# Substitutions in a nanobody against a head decoration protein

The target is a head decoration protein from Pseudomonadota.

Target sequence: MTVLTQPPGMGDVLKYELNPNFTRESVTLLAGAAYPVGAVLGRITASGKYKLATSGGTDGAQTAAAVLLYAVDATAADASALVVTRGPAIVSKAALVFDATVDDPAKTVTKHGQLTALGIIPRDTA

Starting nanobody, numbered sequentially along the chain: QVQLAESGGGLVQPGGSLRLSCSASGGIDRFKKMGWYRQAPGKQRELVASIYNTKSGFTNYADSVKGRFTISRDNVEKRVYLEMNNLKPEDTAVYYCNAWNDTKSYWGQGTQVTVSS

All structures and effects on binding described here were computed, not measured.

## Trial 1: S56T + F58Y

In the binder's CDR2, S56 grazed target P8 and P36, while F58 packed against target P36, L52 and V97. With both substitutions, the modelled interface deteriorated, and the starting design was kept. T56 rested on target P36, but Y58 lost target L52. This nonpolar patch may suit a plain ring better than one bearing a hydroxyl.

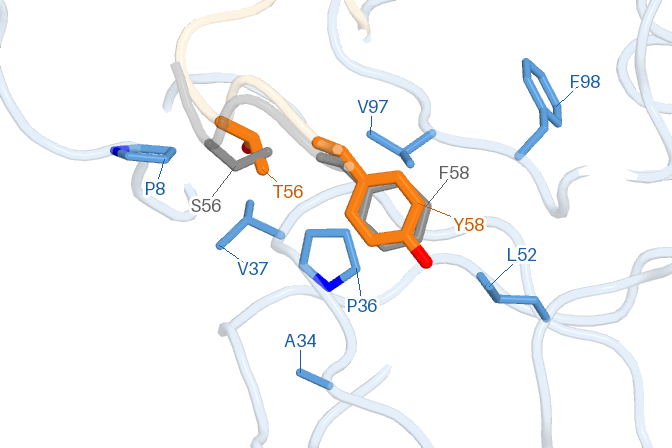
S56T + F58Y near target P36, L52 and V97, with old side chains gray, new ones orange and target residues blue. Only one of the repeated predictions is pictured each time, with dashes for its possible hydrogen bonds; the description keeps to bonds found in a majority of the models.

## Trial 2: T54N + S56T

Binder T54, also in CDR2, lightly touched target A94 and V97, and S56T was tried again beside it. The predicted effect was neutral, so neither was adopted. N54 hydrogen-bonded to the target A94 backbone, and T56 packed against target P8 and P36. Losses elsewhere may have offset these gains: binder K32 gave up its bond to target L96, and binder S105 left target P105.

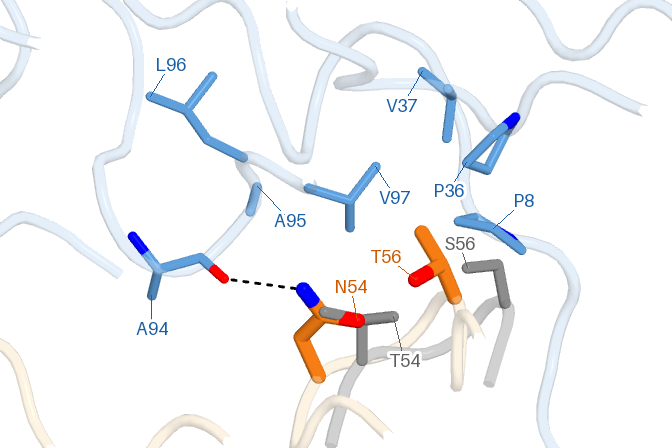
T54N + S56T beside target P8, P36 and A94.

## Trial 3: Y52K + D102K

Binder Y52 in CDR2 lay against target V97 and F98 and hydrogen-bonded to the F98 backbone. In CDR3, D102 contacted target T108 and H112. The predicted effect was strongly negative, and the pair was dropped. No reliable binding pose emerged, so new contacts could not be read. Lysine is probably a poor substitute for a ring on a hydrophobic surface, though the charge reversal could also have contributed.

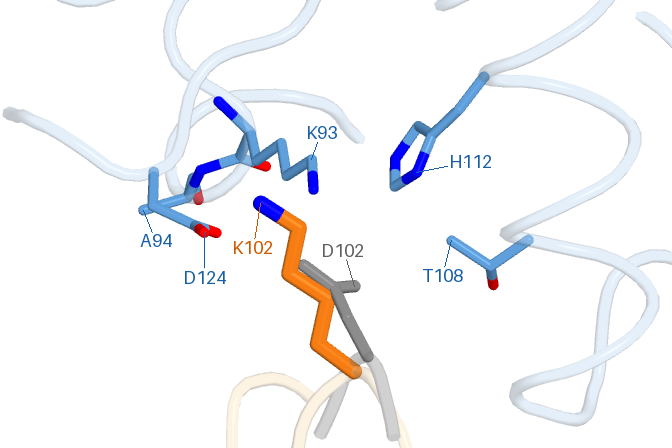
D102K, overlaid on the earlier design's pose, near target T108, H112 and D124.

## Trial 4: K33R + Y52N + S105E

Here the ring of binder Y52 was replaced along with CDR1's K33, which hydrogen-bonded to the target V102 backbone, and CDR3's S105, which touched target P105. The modelled interface deteriorated sharply, leaving the start in place. The binder's position became uncertain, perhaps because asparagine is too small to cover target V97 and F98.

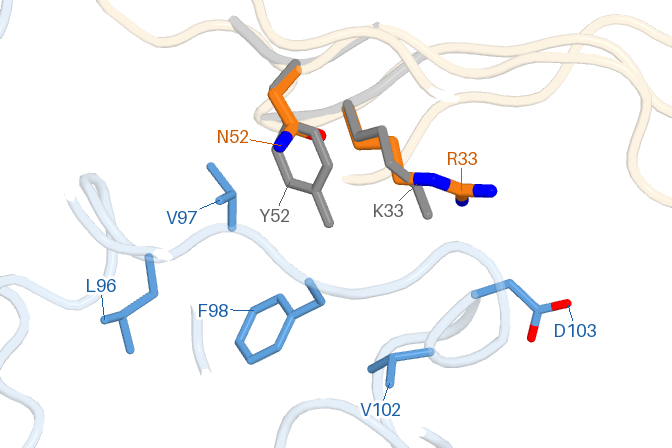
K33R + Y52N, overlaid on the earlier design's pose, near target V97, F98 and V102.

## Trial 5: K32R + W100Q

Binder K32 in CDR1 hydrogen-bonded to the backbone of target K93 and L96, and W100 in CDR3 packed on target T108. The modelled interface improved greatly, making this the best design so far. R32 kept the K93 bond, lay against target K93 and A94, and formed a salt bridge with target D124. Q100 hydrogen-bonded to the target D103 backbone. Arginine's reach and glutamine's amide plausibly suit these polar partners, but their contributions cannot be separated.

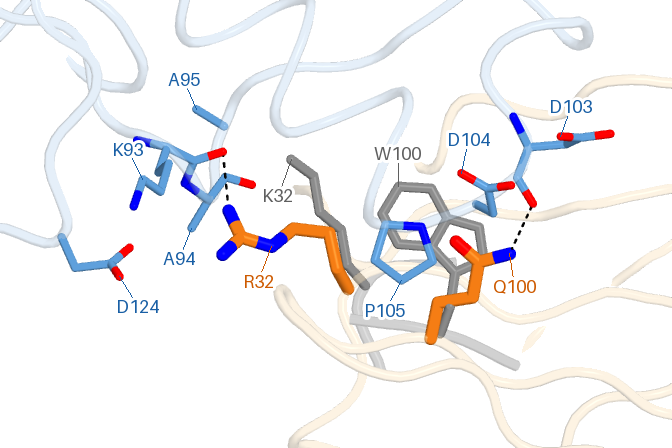
K32R + W100Q among target K93, A94, D103 and D124.

## Trial 6: Y52M + S56F + Q100R

These substitutions replaced binder Y52 on target V97 and F98, S56 near target P8 and P36, and Q100, bonded to target D103. The predicted effect was strongly negative, and the trial 5 design stayed. The complex could not be modelled confidently. Methionine is hydrophobic but lacks tyrosine's flat ring and hydroxyl, and the other two substitutions added bulk that may not fit.

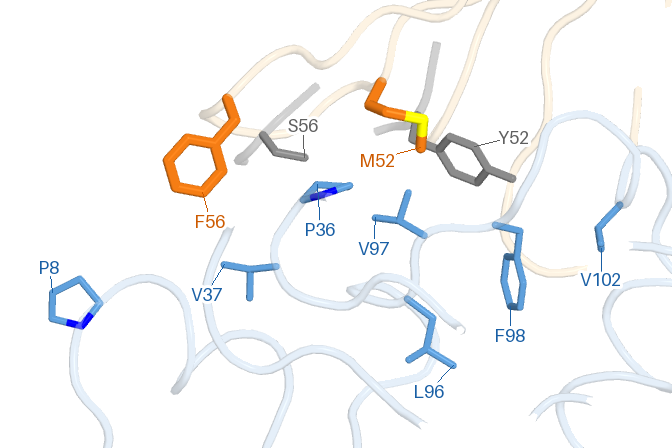
Y52M + S56F near target P36, V97 and F98.

## Trial 7: Y52Q + S56I

Binder Y52, covering target V97 and F98, became glutamine, while S56, skimming target P8 and P36, became isoleucine. Again the modelled interface deteriorated severely, and both were discarded. No dependable pose remained. An amide can hydrogen-bond, but probably cannot replace the ring's packing.

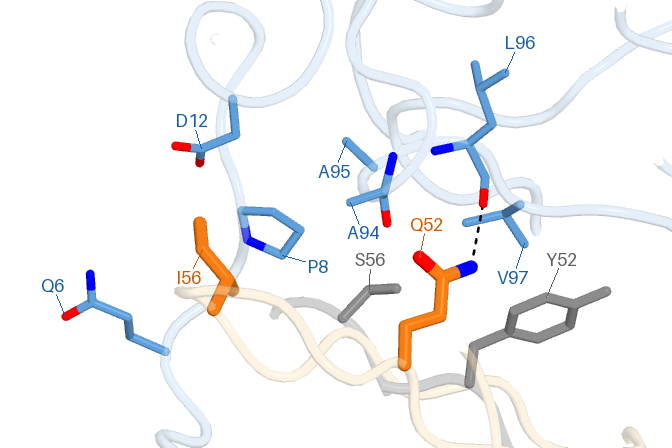
Y52Q + S56I near target P8, L96 and V97.

## Trial 8: S56N + D102V + K104L

In the best design so far, binder D102 sat near the like-charged target D124. Binder K104 only brushed target P105, as S56 did target P8 and P36. The predicted effect was strongly negative, so nothing was carried forward. The pose was unreliable, and the earlier contacts do not explain why, since removing a repulsion might have been expected to help.

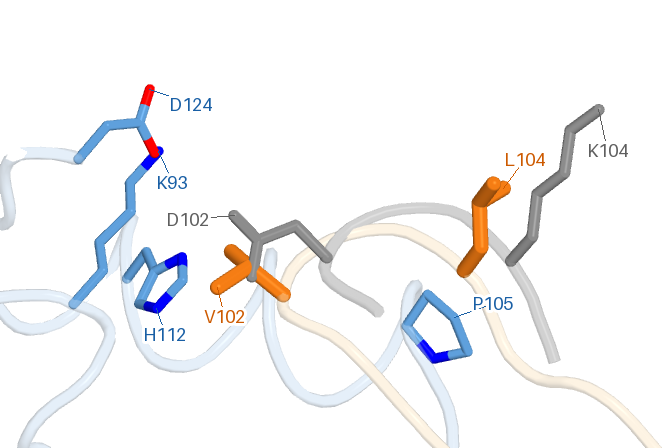
D102V + K104L near target P105, H112 and D124.

## Trial 9: R32K + F58Y

Binder R32, salt-bridged to target D124, returned to lysine, and F58, on target P36, L52 and V97, gained a hydroxyl. The modelled interface deteriorated, and the trial 5 design stood. K32 bonded to the target K93 and L96 backbone but made no salt bridge, and Y58 again lost target L52. Binder Y52 and N60 also lost contacts with target F98, although binder D102 gained one with target H112. Either substitution could account for the decline.

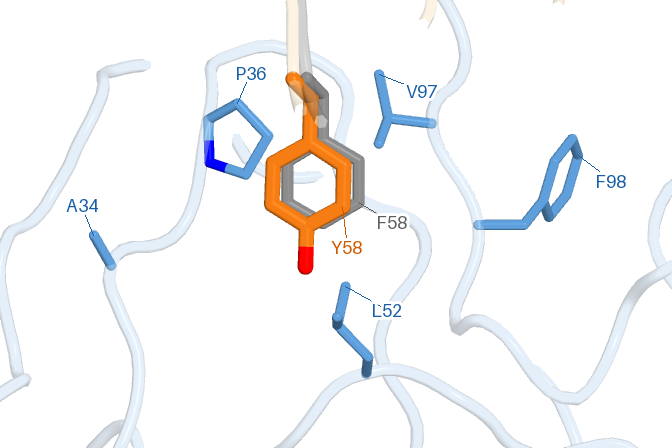
F58Y beside target P36, L52 and V97.

## Trial 10: S56Y + T103I

Both binder residues were peripheral, with S56 just reaching target P8 and P36, and CDR3's T103 just reaching target P105. A strongly negative predicted effect ruled the pair out. The binder had no well-defined placement. Tyrosine may crowd the target prolines, or isoleucine may disturb CDR3.

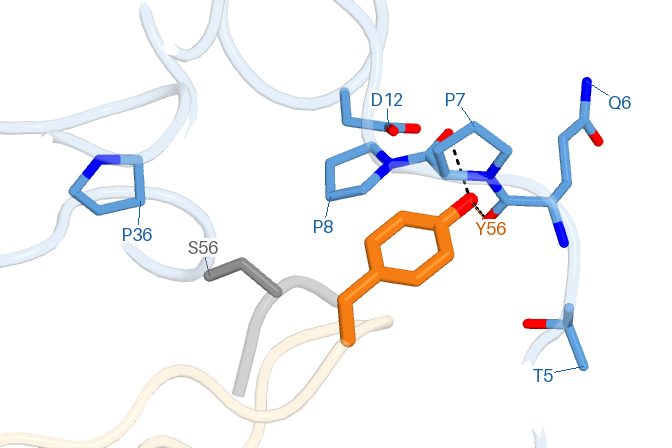
S56Y near target P8, D12 and P36.

## Trial 11: K55G + S56R + D102V

Binder K55 in CDR2 packed against target P8 and D12 and formed a salt bridge with the latter. S56 grazed target P8 and P36, and D102 lay near target D124. The modelled interface deteriorated drastically, and all three were rejected. No trustworthy pose was found. Glycine cannot make the salt bridge, which is a plausible cause, although D102V had also accompanied the decline in trial 8.

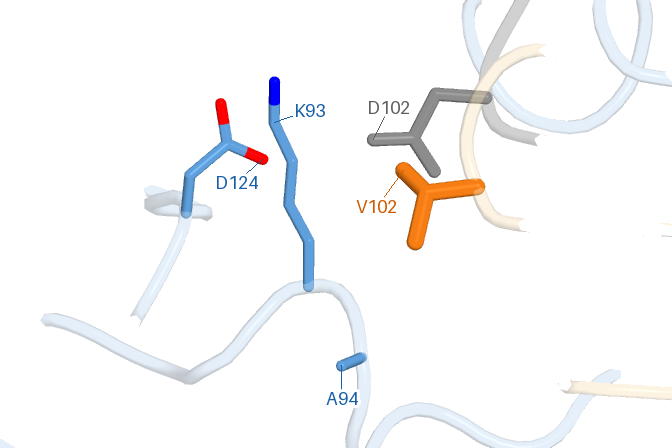
D102V near target K93, A94 and D124.

## Trial 12: R32Q + Y52W + K104L

Binder R32 paired with target D124, Y52 covered target V97 and F98, and K104 brushed target P105. The predicted effect was strongly negative, leaving the best design so far unchanged. The model did not settle on a pose. Glutamine lacks the charge for a salt bridge, and tryptophan may be too large for the tyrosine's site.

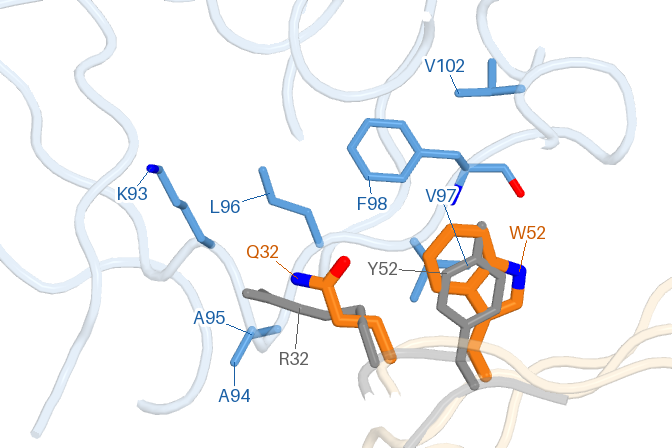
R32Q + Y52W near target K93, A94, V97 and F98.

## Trial 13: T54N + S105Q

By now, binder T54 packed on target A95, while S105 made only slight contact with target P105. The modelled interface improved, and this became the best design so far. N54 hydrogen-bonded to the target A94 backbone, and the longer Q105 packed against target P105. Binder Q100 gained contact with target D104, though R32 lost its bond to target K93. N54 had made the same bond in trial 2 without a net gain, so the benefit may depend on Q105 or the trial 5 substitutions.

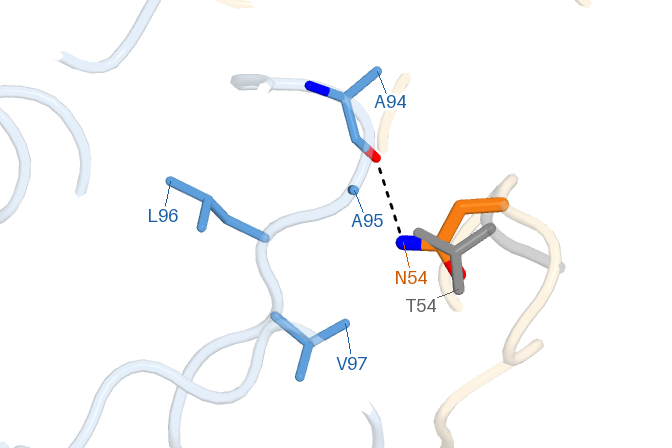
T54N beside target A94, A95 and V97.

## Trial 14: F31I + S56T + N101E

Binder F31 in CDR1 had no consistent target contact. S56 skimmed target P8, P36 and V97, and CDR3's N101 skimmed target P105. The predicted effect was positive, and all three were carried forward. T56 packed on target P36, while I31 and E101 engaged the target no more than their predecessors. Threonine's extra methyl group may help, but it brought no net gain in trials 1 and 2, so the contacts explain this result only partly.

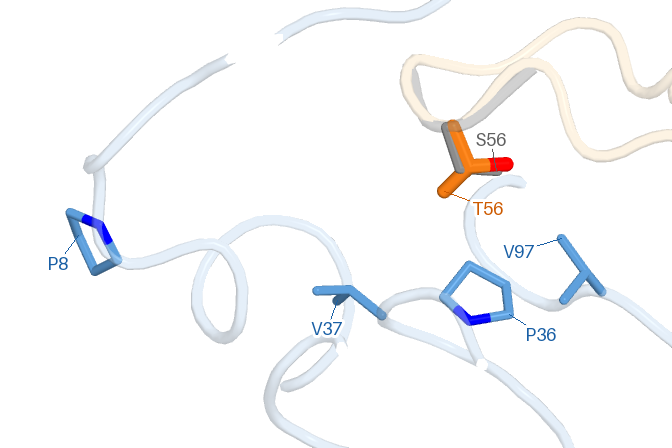
S56T beside target P8, P36 and V97.

## Trial 15: R32N + Y52L + F58Y

Binder R32 contacted target A94 and D124, Y52 lay on target V97 and F98, and F58 met target P36, L52 and V97. The modelled interface deteriorated steeply, so the trial 14 design was retained. No credible pose resulted, probably because the salt bridge and both aromatic contacts were disturbed together.

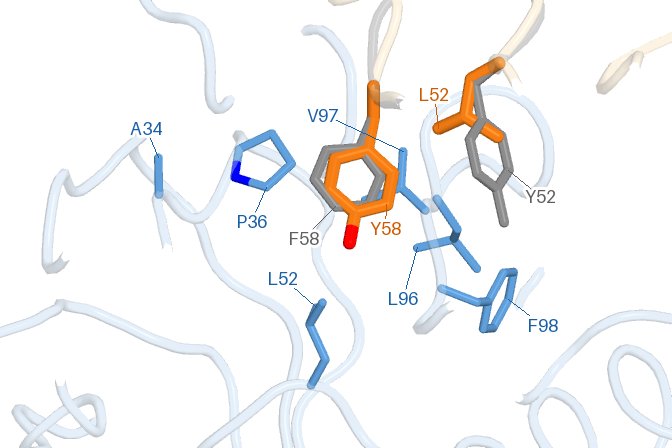
Y52L + F58Y, overlaid on the earlier design's pose, near target P36, L52, V97 and F98.

## Trial 16: R32P + Y52F + F58H

The same binder positions changed: R32 by target D124, Y52 on target V97 and F98, and F58 on the patch around target P36. The predicted effect was strongly negative, and none was kept. The pose was again uncertain. Proline removes the charge and constrains the loop, and histidine is more polar than phenylalanine, so the loss of Y52's hydroxyl cannot be singled out.

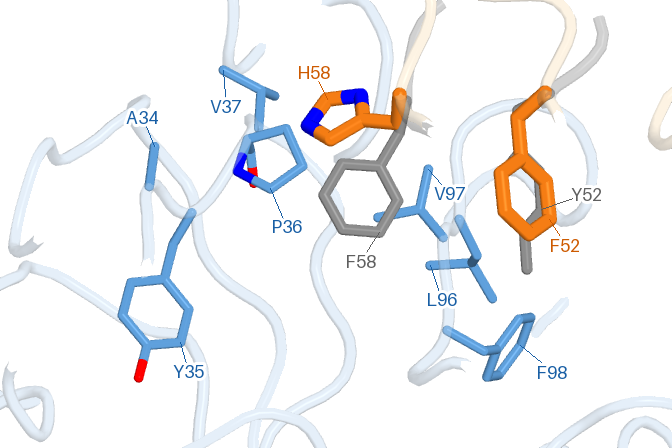
Y52F + F58H, overlaid on the earlier design's pose, near target P36, V97 and F98.

## What this target wants from a binder

The best design overall came from trial 14 and carried F31I + K32R + T54N + S56T + W100Q + N101E + S105Q. Its interface was modelled with confidence and was predicted to be far better than the starting one.

Final sequence: QVQLAESGGGLVQPGGSLRLSCSASGGIDRIRKMGWYRQAPGKQRELVASIYNNKTGFTNYADSVKGRFTISRDNVEKRVYLEMNNLKPEDTAVYYCNAQEDTKQYWGQGTQVTVSS

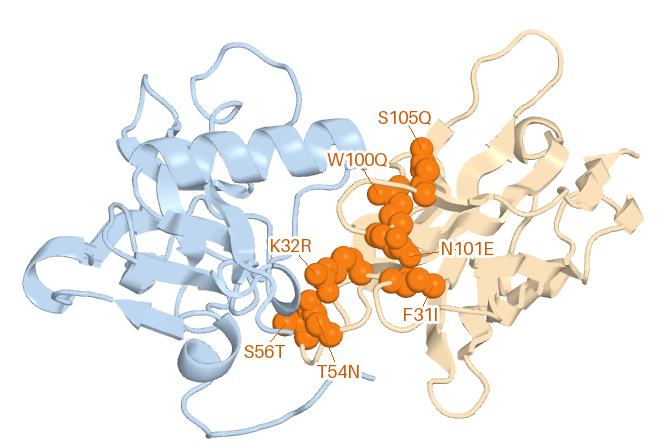
The final complex, with the target pale blue, the binder pale orange and side chains that differ from the start as orange spheres.

The predictions favor an aromatic core in CDR2, with binder Y52 on target V97 and F98, and binder F58 on target P36, L52 and V97. Around it, they favor positive side chains facing the target's aspartates, R32 toward D124 and K55 toward D12. Polar binder residues bond to the target backbone: K33 to V102, N54 to A94, framework N60 to F98, and both Q100 and framework Y37 to D103. At the target's prolines, a small T56 suits P36 and a longer Q105 reaches P105.

The predictions argue against replacing binder Y52, adding a hydroxyl to F58, removing the charge at 32 or 55, or putting anything larger than threonine at 56. Replacing binder D102 also went with large predicted losses, despite its like-charged neighbor on the target. Every trial combined substitutions, so each of these preferences remains an inference.